Researcher: The target is a MerR family transcriptional regulator from Snodgrassella.

Target sequence: MNNIQQDIELSFDDLVRACDNQSSWVLSLIAESVIPATQKPELERYTGYHMAIARRAWRIHRDFDASASATALILQLLDEVEDLRRRG

Starting nanobody, numbered sequentially along the chain: QVQLVESGGSLVQPGGSLRLSCAASGRTFSIYMIGWFRQAPGKEREFVAAIGWVLGTTNYADSAKGRFTLSRDNTKNTVYLQMNSLKPDDTAVYYCAAKTLPGPATVAENYAYWGQGTQVTVSS

Computed backbone of the complex, before any changes:
């Protein structure tokens, strides 16, 4: 099982740049477990999967002024809806 | 992180029933779905069923529809797979897994955490 997306190593600063340089937003996503929790998020290495999640979360925040907790719930709901739509 | 422990696998007669359990612990808030996969000797691991963490929506493989039922006990963070009308073809190691990435429920790569597996054997 080779997953090239999981071999990409991204920094915290890379995630912050994807979120319009809003470091506090990225930290709030980590606190809500939208992105893996760590005690030292600025030193953690991230994958392309984390980047994709961060970008989607930023669009929800930008477009709806959603809190990090509301964004987390929206992402969970969207995933279930998308799963249902794939079946039908 | 998330830890998953399966239980309930055993030897049963064709036509029999089993209930598998998957107990989740740790940071369960990060879960999109809990899924069940199975792997028979010499075969690729295959999707069986998944249940959404928030809405409880279910997704069943064609081989499971009508015979298997997923449910969740939110108070115990436990997912159950009720398997009825078991056939020899259902013989496999059954794994529960936690889907922590968005994407299709049937794609094993979207599941970051896996249990140890529980053996189900359906034989006369």

Modeller: All structures and binding changes here are computational predictions, not observations.

Researcher: What does Y32→R do in the nanobody's CDR1?

Modeller: It is predicted to weaken binding greatly. Y32 lies against the target's L75, Q76 and D79, while the arginine variant has no reliable pose. Although arginine could pair with D79, this spot probably needs the ring's broad surface.

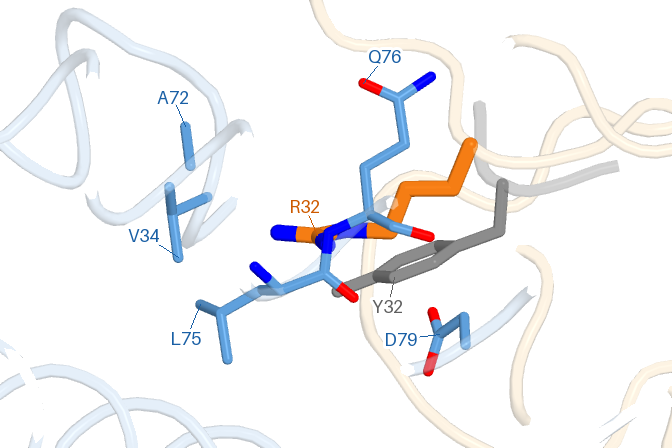
Y32→R near the target's L75, Q76 and D79, with the old side chain gray, the new one orange and target residues blue. Here and below, any dashes link polar atoms that lie close in one sampled model; the text follows the consensus of the predictions, so the two can differ.

Researcher: And F29→I, in the same loop?

Modeller: Predicted affinity is about unchanged. Isoleucine gives up the ring's contact with the target's E32 but keeps the backbone hydrogen bond to Q76, and the binder's S30 gains one to E32's backbone. The ring seems dispensable, so the starting nanobody remains the working design.

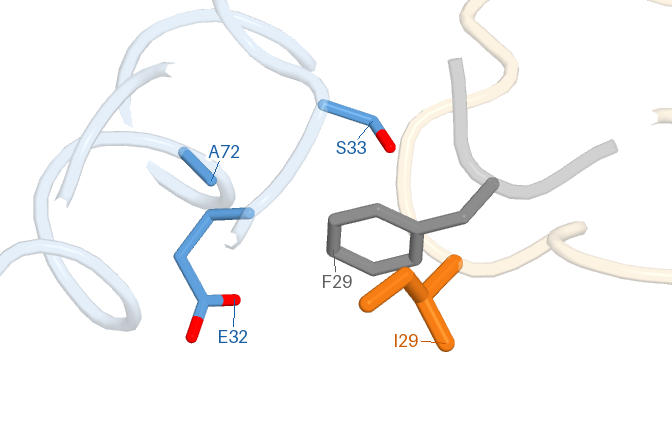
F29→I beside the target's E32 and S33.

Researcher: How about R27→K + T57→V?

Modeller: The pair scores level with the working design and isn't kept. In CDR1, lysine loses arginine's hydrogen bond to the target's S33. In CDR2, valine trades threonine's side-chain hydrogen bond to the target's E80 for packing, retaining the backbone bond and the contact with L84. Neither lost bond looks essential.

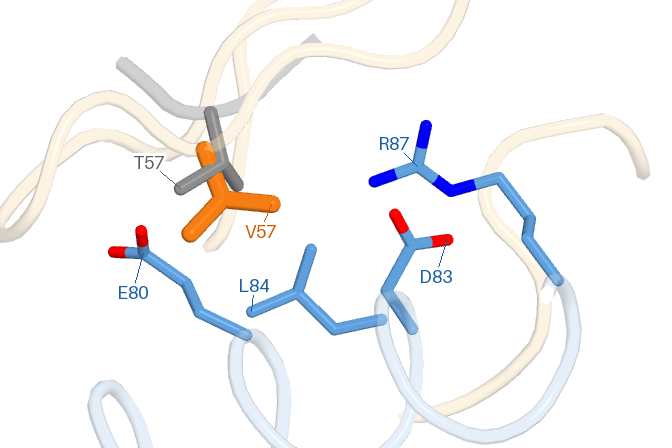
T57→V near the target's E80 and L84.

Researcher: What about V54→S + E109→I?

Modeller: That variant is expected to be a weaker binder, and its placement is uncertain. V54 in CDR2 nestles against the target's L73, Q76 and L77, whereas E109 in CDR3 only grazes the target. A small polar serine plausibly suits those leucines poorly, though either mutation could contribute.

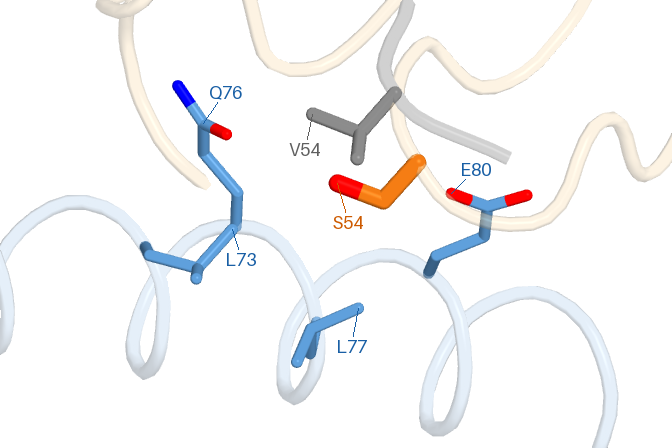
V54→S facing the target's L73, Q76 and L77.

Researcher: What happens with G52→T in CDR2?

Modeller: It is predicted to destabilize the complex severely, leaving no dependable pose. Glycine hardly reaches the target's E80, so lost contacts don't explain this. A branched side chain may crowd or reshape the loop.

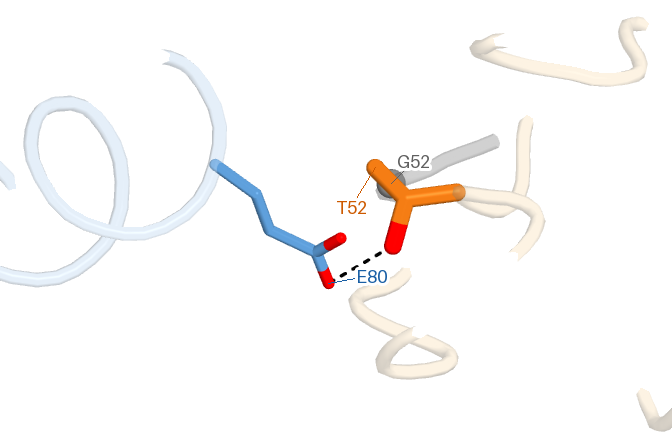
G52→T near the target's E80.

Researcher: And V54→I + L101→Y?

Modeller: Predicted binding is much the same, so neither is adopted. Isoleucine keeps valine's contacts with the target's L73, Q76 and L77, consistent with a hydrophobic site. In CDR3, tyrosine rests on the target's Y49 as leucine does, and the binder's P102 adds a backbone hydrogen bond to Y49.

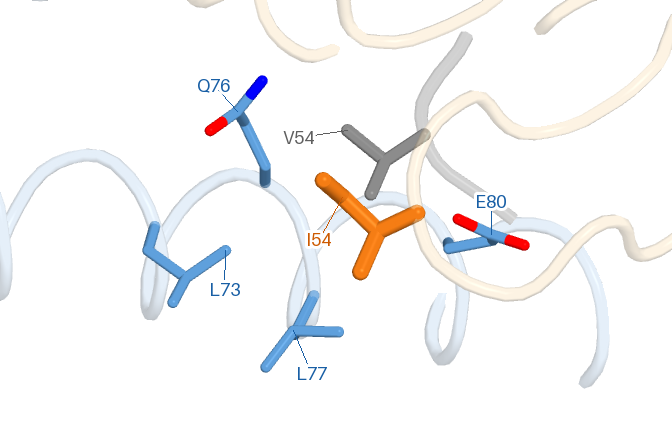
V54→I against the target's L73, Q76 and L77.

Researcher: What does G103→Y do in CDR3?

Modeller: Predicted affinity is far lower. The glycine backbone hydrogen-bonds to the target's D79 and R86, and with tyrosine the model cannot settle on a pose. A backbone held that close may leave no room for a ring.

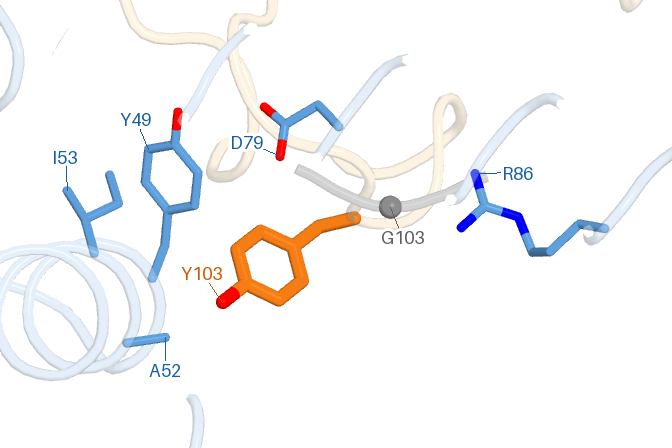
G103→Y near the target's D79 and R86.

Researcher: How does G56→Y + N59→D fare in CDR2?

Modeller: It scores far below the working design, with no trustworthy pose. G56 only brushes the target's E80, while N59 hydrogen-bonds to D83 and lies against R87. Aspartate might be repelled by D83, or tyrosine might distort the loop; the pair can't tell us which.

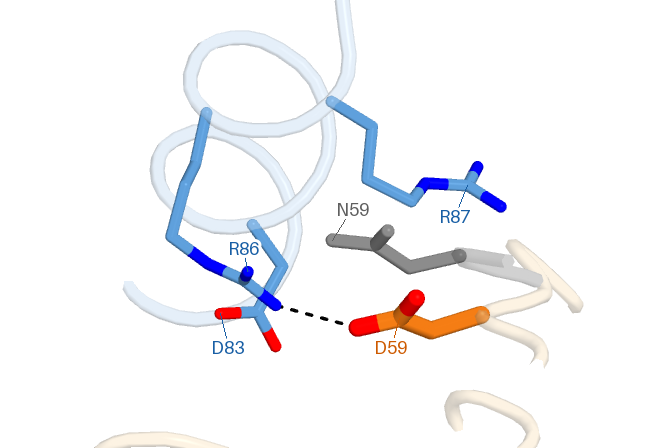
N59→D near the target's D83 and R87.

Researcher: What about F29→S + P102→W?

Modeller: This is expected to be a much stronger binder, and it becomes the working design. Serine drops the contact with the target's E32 but preserves the backbone bond to Q76. In CDR3, proline touches only the target's I53, whereas tryptophan covers I53, R56 and D79 and makes a backbone hydrogen bond to Y49. The binder's N59 also gains packing on D83, while G103 loses its bond to R86. The large ring is the likelier source of the gain, but neither mutation appears alone.

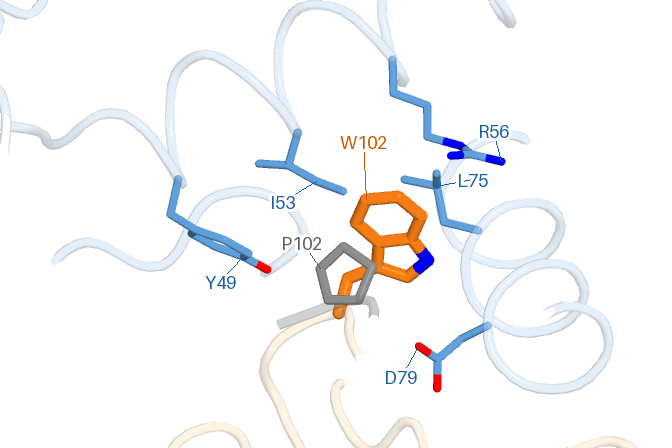
P102→W among the target's Y49, I53, R56 and D79.

Researcher: From there, what does L55→K do in CDR2?

Modeller: Binding is predicted to weaken sharply. Leucine packs against the target's L77 and E80, with a backbone hydrogen bond to E80; the lysine variant can't be placed reliably. Nonpolar cover for L77 apparently matters more than a possible charge pair.

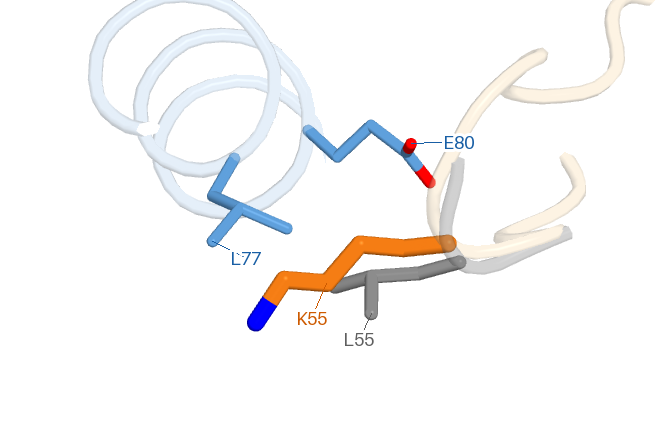
L55→K laid onto the earlier design's pose, beside the target's L77 and E80.

Researcher: And T58→S + G103→V?

Modeller: Predicted affinity is much lower, and the pose is unresolved. Both original residues use their backbones: T58 in CDR2 bonds to the target's R87, and G103 to D79. Serine could in principle keep that bond, so I suspect valine's bulk, without being able to separate them.

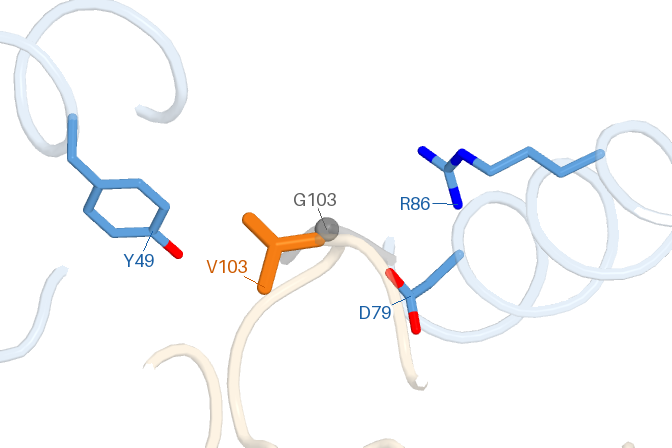
G103→V laid onto the earlier design's pose, near the target's D79 and R86.

Researcher: How about V54→A + L101→F?

Modeller: Together they are predicted to destabilize the complex greatly, and no clear pose emerges. L101 now touches the target's P36 and Y49. An aromatic was tolerated there in an earlier pair, so the likelier problem is alanine being too short for the target's L73 and L77.

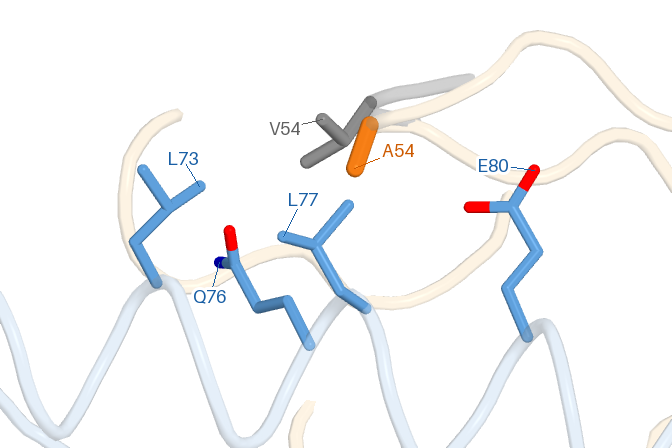
V54→A facing the target's L73, Q76 and L77.

Researcher: What does G103→N give?

Modeller: It scores well below the working design, by a large margin. Glycine's backbone bond to the target's D79 gives way to an uncertain pose. With aromatic, branched and polar replacements all faring badly, the position probably needs glycine's small size or flexibility.

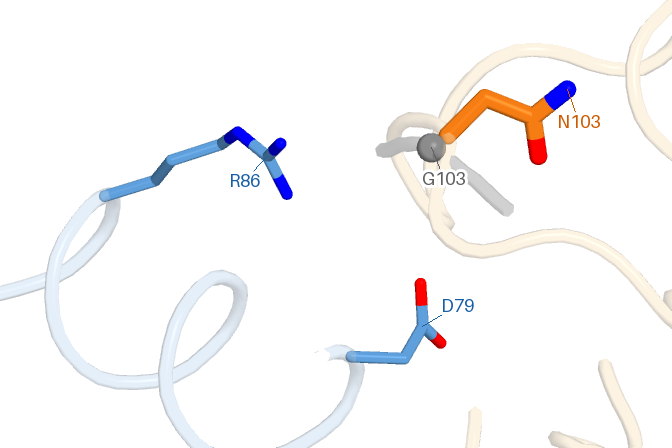
G103→N laid onto the earlier design's pose, near the target's D79 and R86.

Researcher: And W53→F + W102→D?

Modeller: That is expected to be a far weaker binder, with no convincing placement. W53 in CDR2 has little target contact, though it could support its loop. Aspartate at 102 removes the ring covering the target's I53, R56 and D79 and could bring like charges together at D79, making it the more obvious suspect.

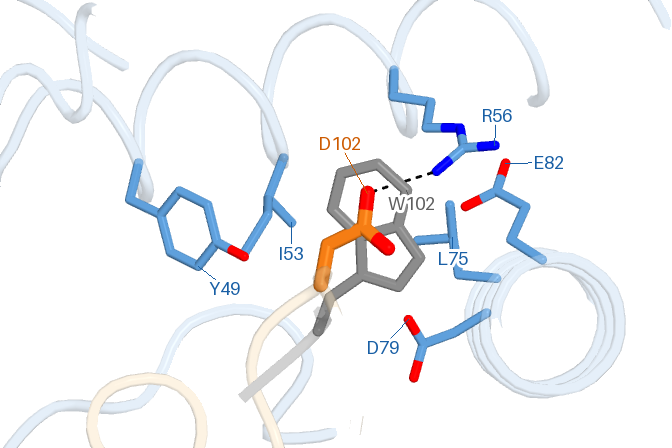
W102→D near the target's I53, R56 and D79.

Researcher: What happens with M33→F in CDR1?

Modeller: It is predicted to strengthen binding and joins the working design. Methionine contacts only the target's D83, while phenylalanine spans D79, E80 and D83; the binder's T57 also gains packing on E80. Even acidic side chains have nonpolar carbons, which a flat ring can presumably cover.

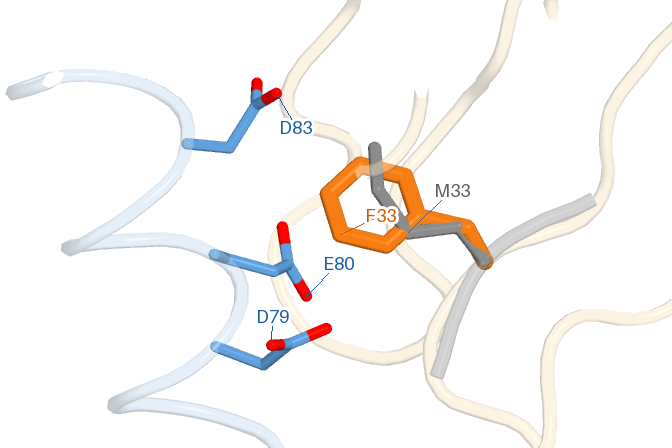
M33→F against the target's D79, E80 and D83.

Researcher: How does V54→L + W102→G compare?

Modeller: Predicted affinity falls a long way. Leucine retains all of valine's contacts. Glycine keeps the backbone bond to the target's Y49 but loses tryptophan's packing, which in this working design reaches Y49, I53, R56, L75, L78 and D79. That points to the missing ring, although leucine's share isn't isolated.

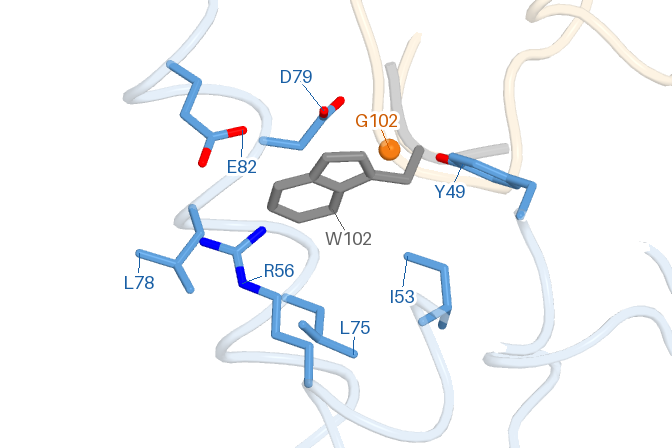
W102→G near the target's Y49, I53, R56, L75, L78 and D79.

Researcher: What about F33→I + T58→S?

Modeller: The variant scores far below the working design, and its pose is in doubt. Isoleucine may be unable to span the target's D79, E80 and D83 as phenylalanine does. But T58, whose backbone bonds to the target's R87, has now become serine in two unfavorable pairs, so that mutation could also matter.

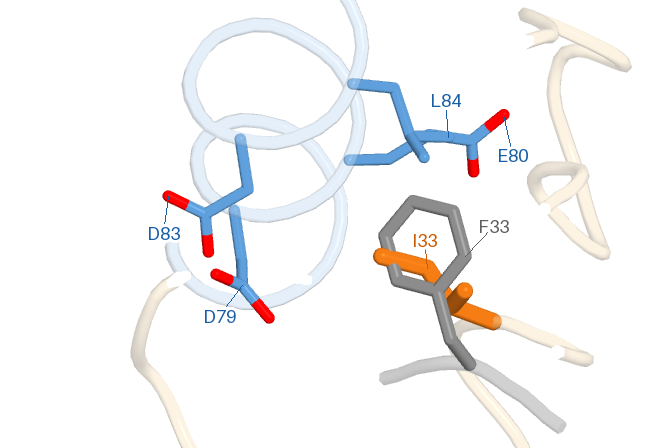
F33→I near the target's D79, E80 and D83.

Researcher: And Y32→R + F33→Y?

Modeller: These are predicted to weaken binding substantially. Arginine keeps only Q76 of tyrosine's three target partners. Tyrosine at 33 adds a hydrogen bond to the target's D83 but leaves D79. The binder also loses S29's bond to Q76 and N59's packing on R87. The new bond apparently cannot offset those losses.

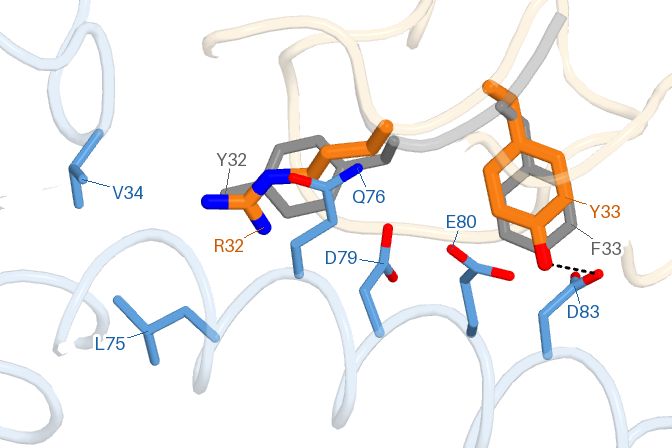
Y32→R + F33→Y near the target's L75, Q76, D79, E80 and D83.

Researcher: What does Y32→R do alone on this working design?

Modeller: It is expected to be a much weaker binder. Arginine hydrogen-bonds to the backbone of the target's S33 and holds Q76 through packing and a backbone bond, but abandons L75 and D79. Elsewhere, the binder's W53, W102 and A105 gain contacts while S29, F33 and G56 lose some. Arginine is thus damaging without any change at 33, probably because it cannot replace tyrosine's packing.

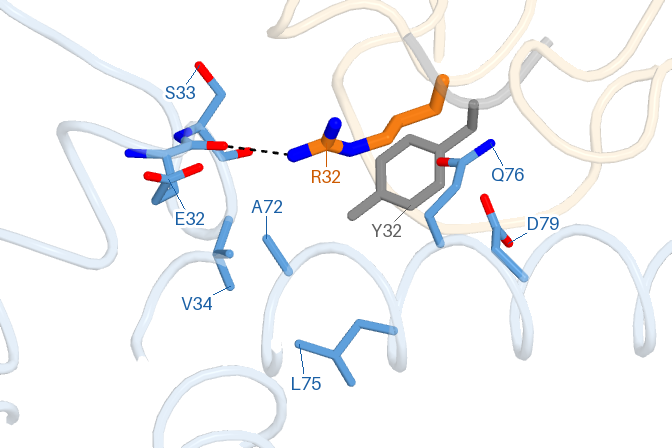
Y32→R near the target's S33, L75, Q76 and D79.

Researcher: Which design comes out best overall?

Modeller: The one carrying F29→S + M33→F + P102→W. Its predicted affinity is far higher than the starting nanobody's, with moderate confidence in the modelled interface.

Final sequence: QVQLVESGGSLVQPGGSLRLSCAASGRTSSIYFIGWFRQAPGKEREFVAAIGWVLGTTNYADSAKGRFTLSRDNTKNTVYLQMNSLKPDDTAVYYCAAKTLWGPATVAENYAYWGQGTQVTVSS

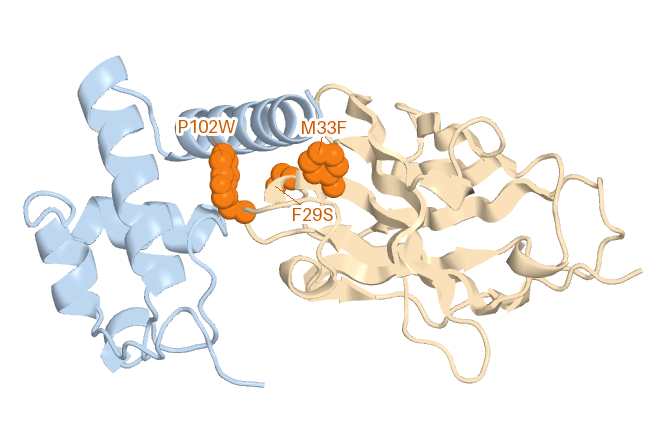
The final complex, with the target pale blue, the binder pale orange and side chains that differ from the start as orange spheres.

Researcher: So what does this target want from a binder?

Modeller: The predictions favor broad packing along the target's helical stretch from L73 to R87, extending to Y49, I53 and R56. On the binder, that means aromatic rings: Y32 over L75, Q76 and D79, F33 across the acidic patch, and probably W102 bridging the two regions. Position 54 appears to suit valine or isoleucine, and 55 favors leucine over lysine, both beside the target's L77.

The favored designs keep glycine at 52 and 103, CDR2's backbone bonds to the target's E80 and R87, and the binder's N59 hydrogen bond to D83 and K99 salt bridge to D79. Binder positions 27, 29 and 57 look more forgiving. The predictions argue against enlarging those glycines, shrinking the hydrophobic anchors, or swapping a packing residue for a positive charge merely because the target surface is acidic.